Side-chain substitutions in a minibinder against bacterial thioredoxin

The target is bacterial thioredoxin, with the sequence: MAKIELTKENFAQEVLQSDKPVLIDFWASWCGPCKMLSPVIDQLAEEAVDFKVASVDTEDQMDLAVSHNITSIPCLVVYKDGKEVNRSVGFIPKEKILELVNA

The starting design is a 77-residue minibinder: SERARLEALKMELQKKVVRLMMRARHAGVLSAEMDRKLKALIDYIQETESARKIRQEFKRVMAEAAKSPAIKEIINQ

Computed backbone of the complex, before any changes:
Amino acid sequence: MAKIELTKENFAQEVLQSDKPVLIDFWASWCGPCKMLSPVIDQLAEEAVDFKVASVDTEDQMDLAVSHNITSIPCLVVYKDGKEVNRSVGFIPKEKILELVNA
Amino acid sequence: SERARLEALKMELQKKVVRLMMRARHAGVLSAEMDRKLKALIDYIQETESARKIRQEFKRVMAEAAKSPAIKEIINQ
């Protein structure tokens, strides 16, 4: 499945109205740990069946970062049934990301 | 409308504060004291219904933050 690029315009459709859990990676190009996390997020996007993988470029979509109270990146946020259910700040490995999505 | 303009101002200023916090935290130049003050500024912007008071408090807190040369550089990027 392709990784979804989120904007304030598609957030409701792709995340709030999703019938699957959505993993969201808040990132920026200047963020070293975000770059380390990026290939892990891309791998999850390819492999995921039971959840969607999305990303927010905070430099382009700061409105989304503000509305989610994201003040440190990388930050992973999990939505289920239109509501945020988990989040994690900082780099974590794939196994911990899967635990975050499945918790 | 005046309500819509106030909400746009709140979003505009919060974006600047959050961008500063992200970059300053990443660069390791955000003290615990300034972190608390920037968080309090976000709360103040959200709670306050006066554009003038919001702009005044934003200016005051950002000027205090800019006393750090490293933070001033981030603000000016």

All structures and binding outcomes described here are computed predictions, not measurements.

The first mutant changes arginine 23 to tryptophan in the binder's first helix. When it is modeled, the complex is about as stable as with the starting design, which remains the reference. Arg23 lies against the target's Trp30 and forms a salt bridge with its Glu59. Tryptophan keeps the Trp30 contact but cannot pair with the acid, and the binder's Arg25 also loses touch with the side chain of target Thr71. The salt bridge seems dispensable, at least when an aromatic ring takes its place.

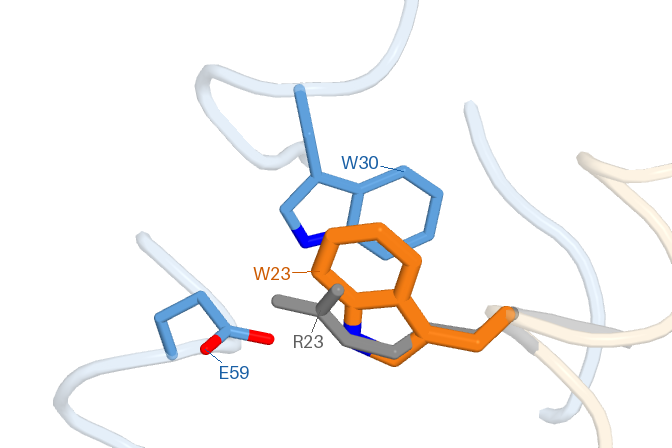
Arginine 23 to tryptophan beside target Trp30 and Glu59, with the old side chain in gray, the new one in orange and target residues in blue. Only one of the repeated predictions is pictured each time, with dashes for its possible hydrogen bonds; a bond that most other predictions lack is treated as absent in the text.

Following the substitution of methionine 11 to glutamine, the binder is predicted to bind far more weakly. Met11, earlier in the same helix, rests on the target's Asp63 and Val66, whereas glutamine makes no stable contact. The two side chains are similar in length, so the likely cause is chemical: a polar amide is a poor partner for the methyl groups of valine. Methionine stays.

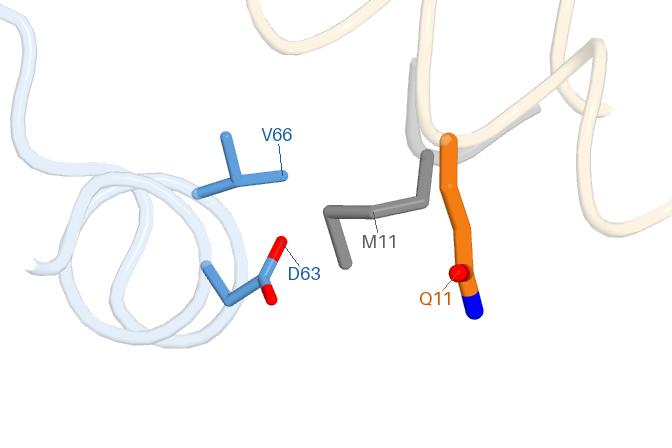
Methionine 11 to glutamine, shown with target Asp63 and Val66.

The next mutant combines lysine 15 to tyrosine with methionine 22 to tyrosine. Versus the reference, it is expected to bind far worse, and it is set aside. Lys15 ordinarily lies along the target's Met62, Asp63 and Val66, pairing its charge with Asp63. Met22 nestles among target Trp30, Thr58, Met62, Ile70, Thr71 and Ile73. With both tyrosines present, the binder cannot be placed reliably on the target. Stiff, bulky rings may not fit where flexible chains did, but neither substitution can be blamed individually.

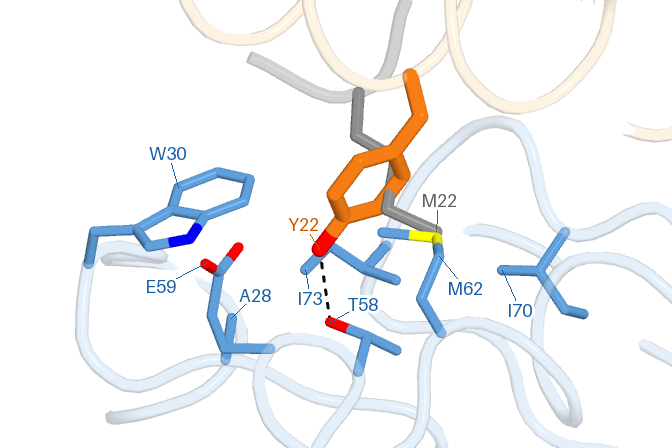
Methionine 22 to tyrosine, with target residues including Trp30, Thr58, Met62, Ile70 and Ile73.

Against the target, the methionine 11 to valine form performs worse than the reference in the prediction. Valine only grazes the target's Asp63 and gives up the contact with its Val66. The penalty is smaller than with glutamine, yet nonpolar character alone is evidently not enough. Together the two mutants suggest that position 11 needs both hydrophobicity and reach, and methionine is again retained.

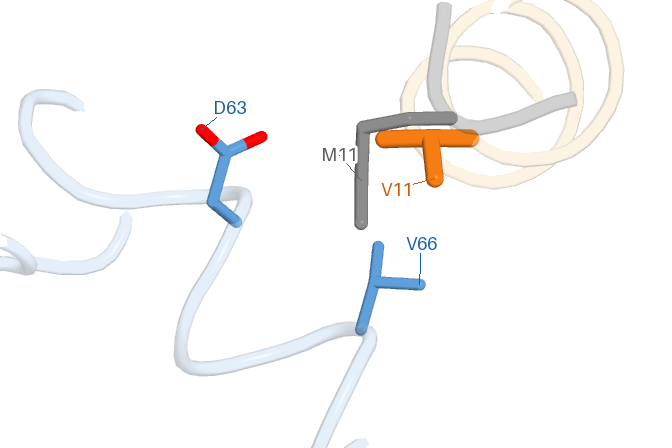
Methionine 11 to valine, shown with target Asp63 and Val66.

Predicted affinity is maintained after changing lysine 15 to alanine, and the reference is unchanged. Alanine still touches the target's Met62 but loses its Val66 and the salt bridge with its Asp63. The binder's Arg25 also stops resting on target Thr71. Another ion pair thus proves expendable, perhaps because exposed charges are nearly as well satisfied by water, and because alanine suits a helix.

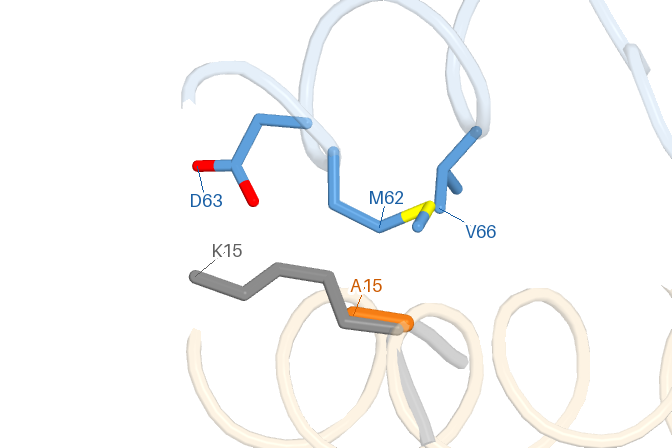
Lysine 15 to alanine, near target Met62, Asp63 and Val66.

Histidine 26 to serine is evaluated next. This binder is predicted to bind more strongly and becomes the reference. His26, farther along the first helix, lies against the target's Trp30 and Cys31, while serine touches only Trp30. The gain therefore does not come from an added contact. One possibility is that the imidazole ring crowds this target loop and the smaller residue lets the helix settle more comfortably.

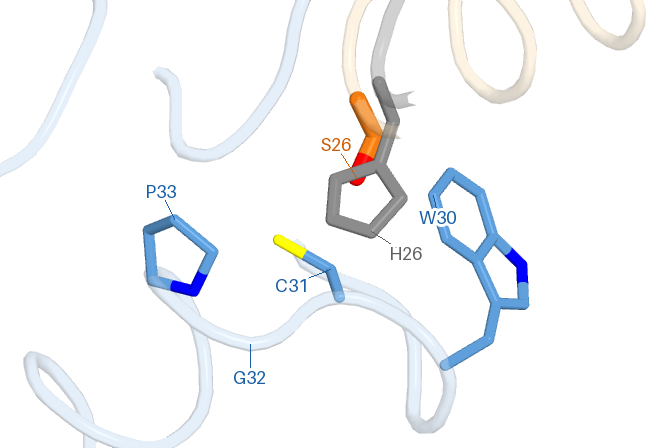
Histidine 26 to serine, beside target Trp30, Cys31, Gly32 and Pro33.

When glutamine 46 to arginine is modeled on this background, the complex is stabilized, and the substitution is carried forward with Ser26. Position 46 lies in the binder's second helix, from which glutamine only brushes the target's Asn69. Arginine hydrogen bonds to Asn69 and to the backbone of target Val66. Its greater length and donor-rich guanidinium group probably let it reach polar groups where the target's helix gives way to a loop.

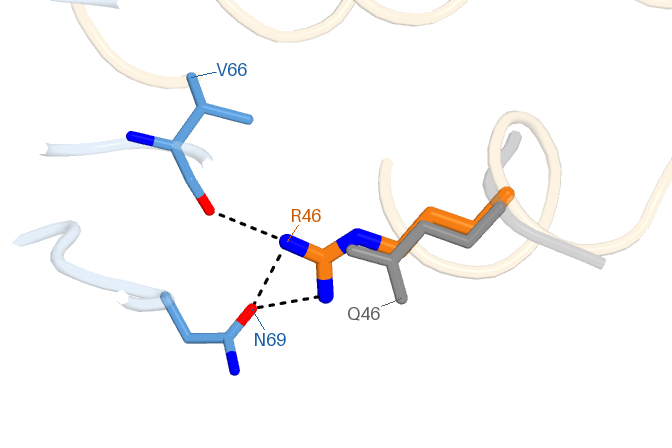
Glutamine 46 to arginine, shown with target Val66 and Asn69.

Following arginine 19 to aspartate, the binder is expected to bind about as strongly as before, so the reference keeps arginine. Arg19, in the first helix, forms a salt bridge with the target's Glu59 and touches its Met62. Aspartate preserves only the Met62 contact, and the binder's Lys15 slips off target Val66. That even a charge reversal is tolerated suggests that this ion pair contributes little.

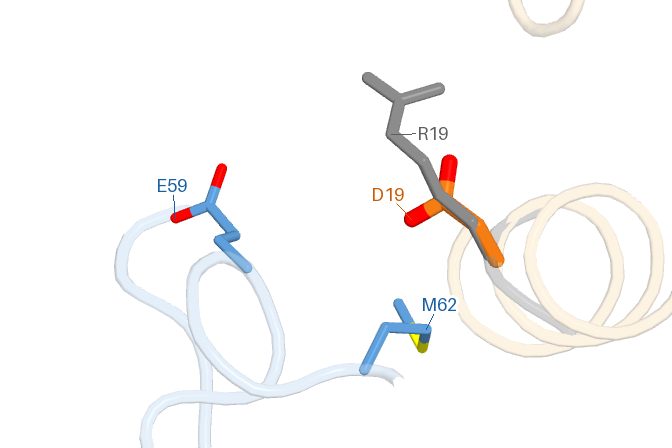
Arginine 19 to aspartate, near target Glu59 and Met62.

Versus the reference, a mutant carrying methionine 22 to serine and isoleucine 42 to valine binds far worse in the prediction and is not kept. Serine merely skims the target's Trp30, Thr71, Ser72 and Ile73, leaving the hydrophobic site of Met22 largely empty. Position 42, in the second helix, trades a marginal contact with target Thr71 for one with Asn69. The binder's Val18 also loses target Met62, and its Arg46 loses the hydrogen bond to Asn69. The vacated site is the likelier cause, although the two substitutions are not tested apart.

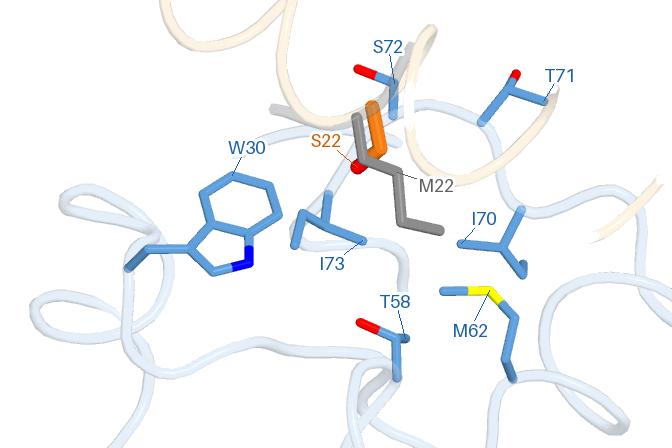
Methionine 22 to serine, among target Trp30, Thr58, Met62, Ile70, Thr71, Ser72 and Ile73.

Against the target, the form with methionine 22 to leucine and arginine 25 to asparagine is predicted to perform better, and it becomes the reference. Leucine keeps methionine's contacts with the target's Trp30, Met62, Ile70, Thr71 and Ile73, exchanging Thr58 for Ser72. Asparagine, one turn along the helix, gives up arginine's hydrogen bond to the Thr71 side chain but keeps the bond to its backbone and the contact with Ser72. The binder's Val18 no longer touches Thr71. Both new residues are less flexible and may be cheaper to immobilize, but the gain belongs to the pair and cannot be divided between them.

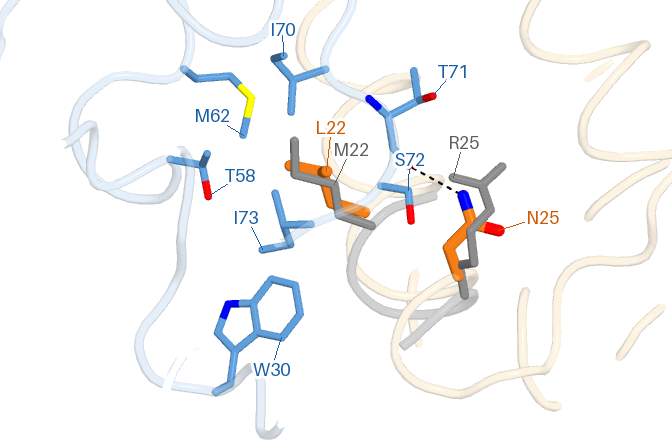
Methionine 22 to leucine and arginine 25 to asparagine, with target Trp30, Thr58, Met62 and the Ile70 to Ile73 stretch.

Computed affinity holds roughly level when glutamine 14 to leucine is combined with glutamate 47 to glutamine, and neither is adopted. In the first helix, leucine rests on the target's Val66 just as glutamine does. Position 47, in the second helix, has no lasting target contact with either residue. The binder's Arg46 loses its hydrogen bond to target Asn69, which could mask a small benefit, but the more hydrophobic partner for Val66 shows no net advantage.

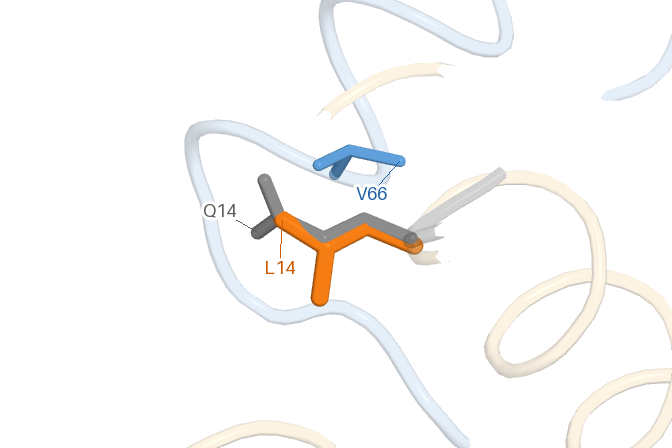
Glutamine 14 to leucine, shown with target Val66.

Arginine 19 to valine and asparagine 25 to serine are evaluated together. This binder is predicted to bind far more weakly, and the reference stands. Valine makes fuller contact with the target's Met62 than Arg19, which in the present reference only grazes it. Serine loses the hydrogen bond from Asn25 to the backbone of target Thr71 and hardly reaches Ser72. Since position 19 tolerated aspartate earlier, the lost backbone bond is the more plausible cause, though valine's modest helix propensity may also contribute.

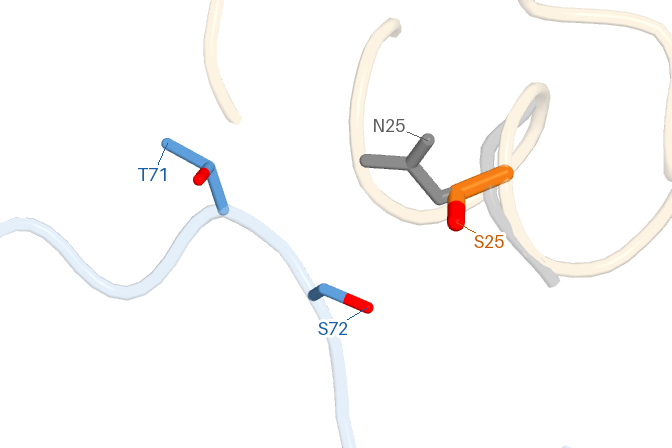
Asparagine 25 to serine, beside target Thr71 and Ser72.

When leucine 22 to phenylalanine is modeled, the complex is destabilized, so leucine stays. The ring touches every target residue that leucine does and adds Thr58. Elsewhere, however, the binder's Val18 loses target Val66, and its Asn25 loses the bond to the Thr71 backbone. The larger side chain appears to overfill the site and prop the helix away, so that a local gain in contact is paid for by the neighbors.

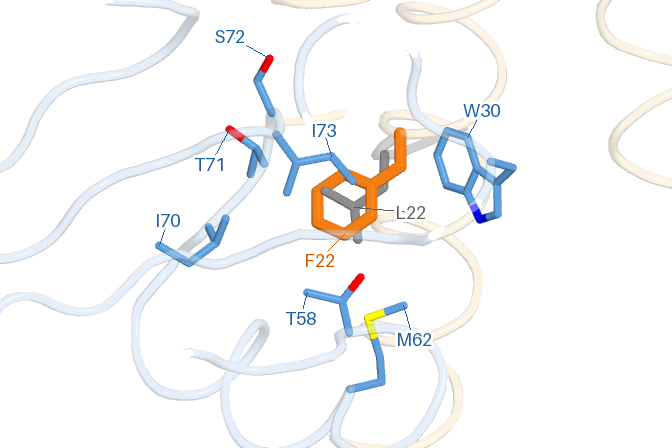
Leucine 22 to phenylalanine, among target Trp30, Thr58, Met62, Ile70, Thr71, Ser72 and Ile73.

Following leucine 22 to glutamate, predicted binding is far weaker, and the mutant is discarded. Glutamate still touches the target's Trp30, Thr58, Thr71 and Ile73. It also hydrogen bonds to Thr58, and a backbone-to-backbone bond forms with Thr71. But the contacts with Met62, Ile70 and Ser72 disappear, and the carboxylate sits close to the like charge of target Glu59. The new bonds probably cannot repay that repulsion and the cost of stripping water from a charge in a hydrophobic site.

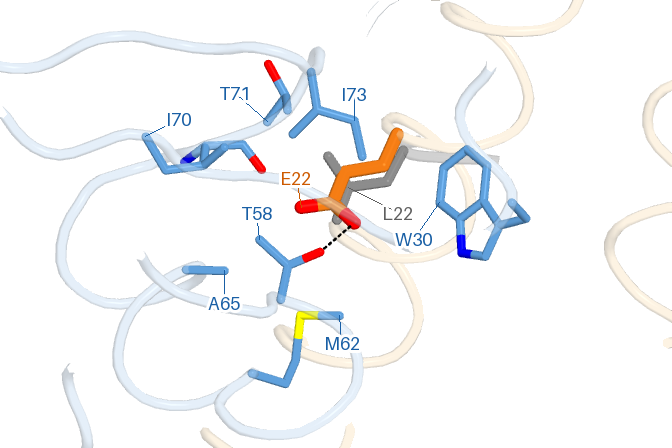
Leucine 22 to glutamate, with target residues including Trp30, Thr58, Met62, Thr71 and Ile73.

Versus the reference, the mutant with valine 18 to phenylalanine and lysine 39 to asparagine is expected to bind about equally well, and it is not carried forward. Val18, in the first helix, sits on the target's Met62 and Val66. Phenylalanine leaves Met62 and spreads across Ala65, Val66, Asn69, Ile70 and Thr71. In the second helix, asparagine drops the faint contact of Lys39 with target Thr71. There seems to be room for a ring at position 18, but in this pairing the wider footprint brings no net gain.

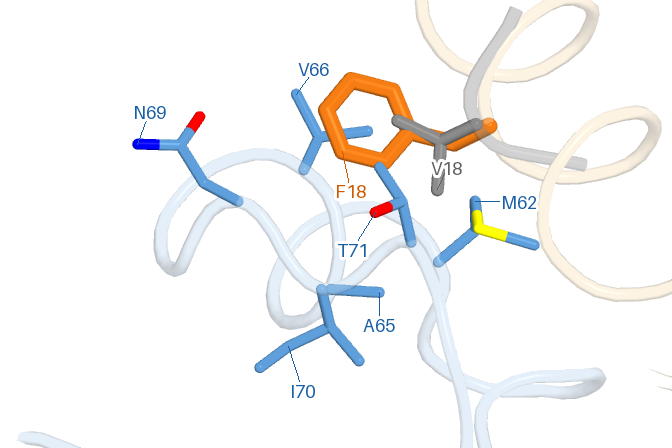
Valine 18 to phenylalanine, with target Met62, Ala65, Val66, Asn69, Ile70 and Thr71.

Against the target, the glutamine 14 to methionine form is predicted to perform on a par with the reference, which keeps glutamine. Methionine lies on the target's Val66, as glutamine and leucine do. Position 14 thus seems indifferent to polarity among side chains of about this size, unlike position 11 one turn away, where methionine and glutamine are far from interchangeable.

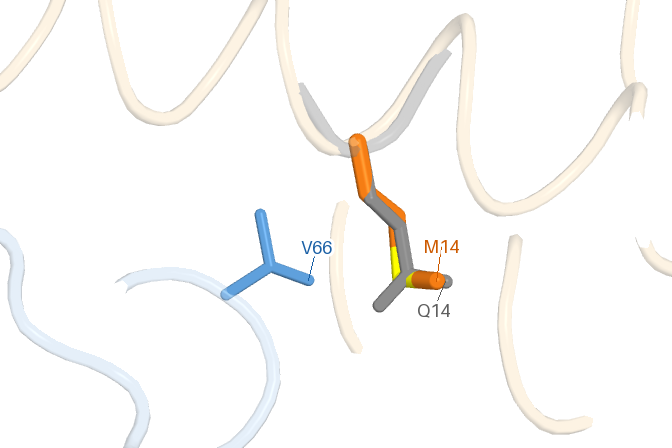
Glutamine 14 to methionine, shown with target Val66.

Predicted affinity decreases after changing lysine 15 to proline, and lysine is retained. Proline touches the target's Val66 but loses its Met62 and the salt bridge with its Asp63, while the binder's Met11 comes away from Val66. Alanine gave up the same salt bridge without penalty, so the backbone is the more likely explanation. Proline lacks the amide hydrogen that a helix relies on and may distort the segment that carries Met11.

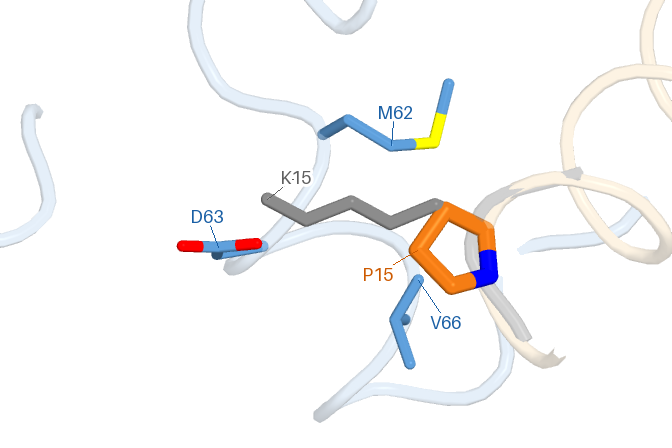
Lysine 15 to proline, near target Met62, Asp63 and Val66.

The best design overall carries methionine 22 to leucine, arginine 25 to asparagine, histidine 26 to serine and glutamine 46 to arginine. It is predicted to bind far better than the starting design, with a confidently modeled interface. Its sequence is: SERARLEALKMELQKKVVRLMLRANSAGVLSAEMDRKLKALIDYIRETESARKIRQEFKRVMAEAAKSPAIKEIINQ

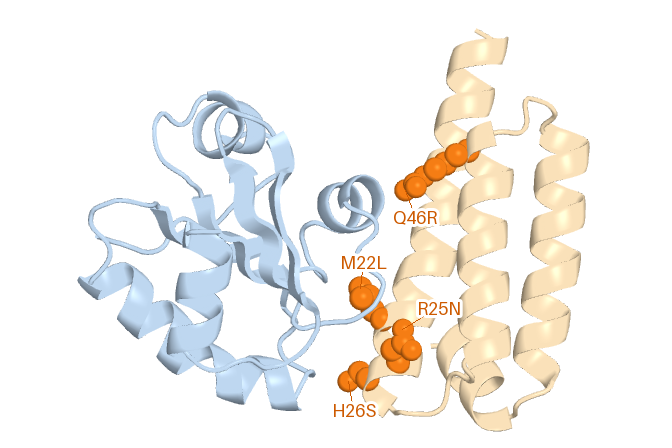
The whole final complex, with the target in pale blue, the binder in pale orange and the side chains that differ from the start as orange spheres.

For this target, the predictions favor an intact helix presenting well-sized hydrophobic side chains. Binder position 22 is central, and a medium aliphatic residue such as leucine suits the site formed by target Trp30, Met62, Ile70 and Ile73. Phenylalanine and glutamate are disfavored there, as are the paired mutants containing serine or tyrosine. Position 11 needs a long nonpolar side chain such as methionine to reach target Val66. Binder Gln14, Val18 and Met21 fill out the surface against target Met62, Val66 and Thr71, with some latitude at positions 14 and 18.

Around this core, the predictions favor a small residue at position 26 beside target Trp30, a donor such as asparagine at position 25 that reaches the Thr71 backbone, and arginine at position 46 to engage Asn69 and the Val66 backbone. The salt bridges from positions 15, 19 and 23 to target Asp63 and Glu59 each appear optional. The changes to avoid are those that shorten or polarize the hydrophobic anchors, put excess bulk or negative charge at position 22, or place proline within the binding helix.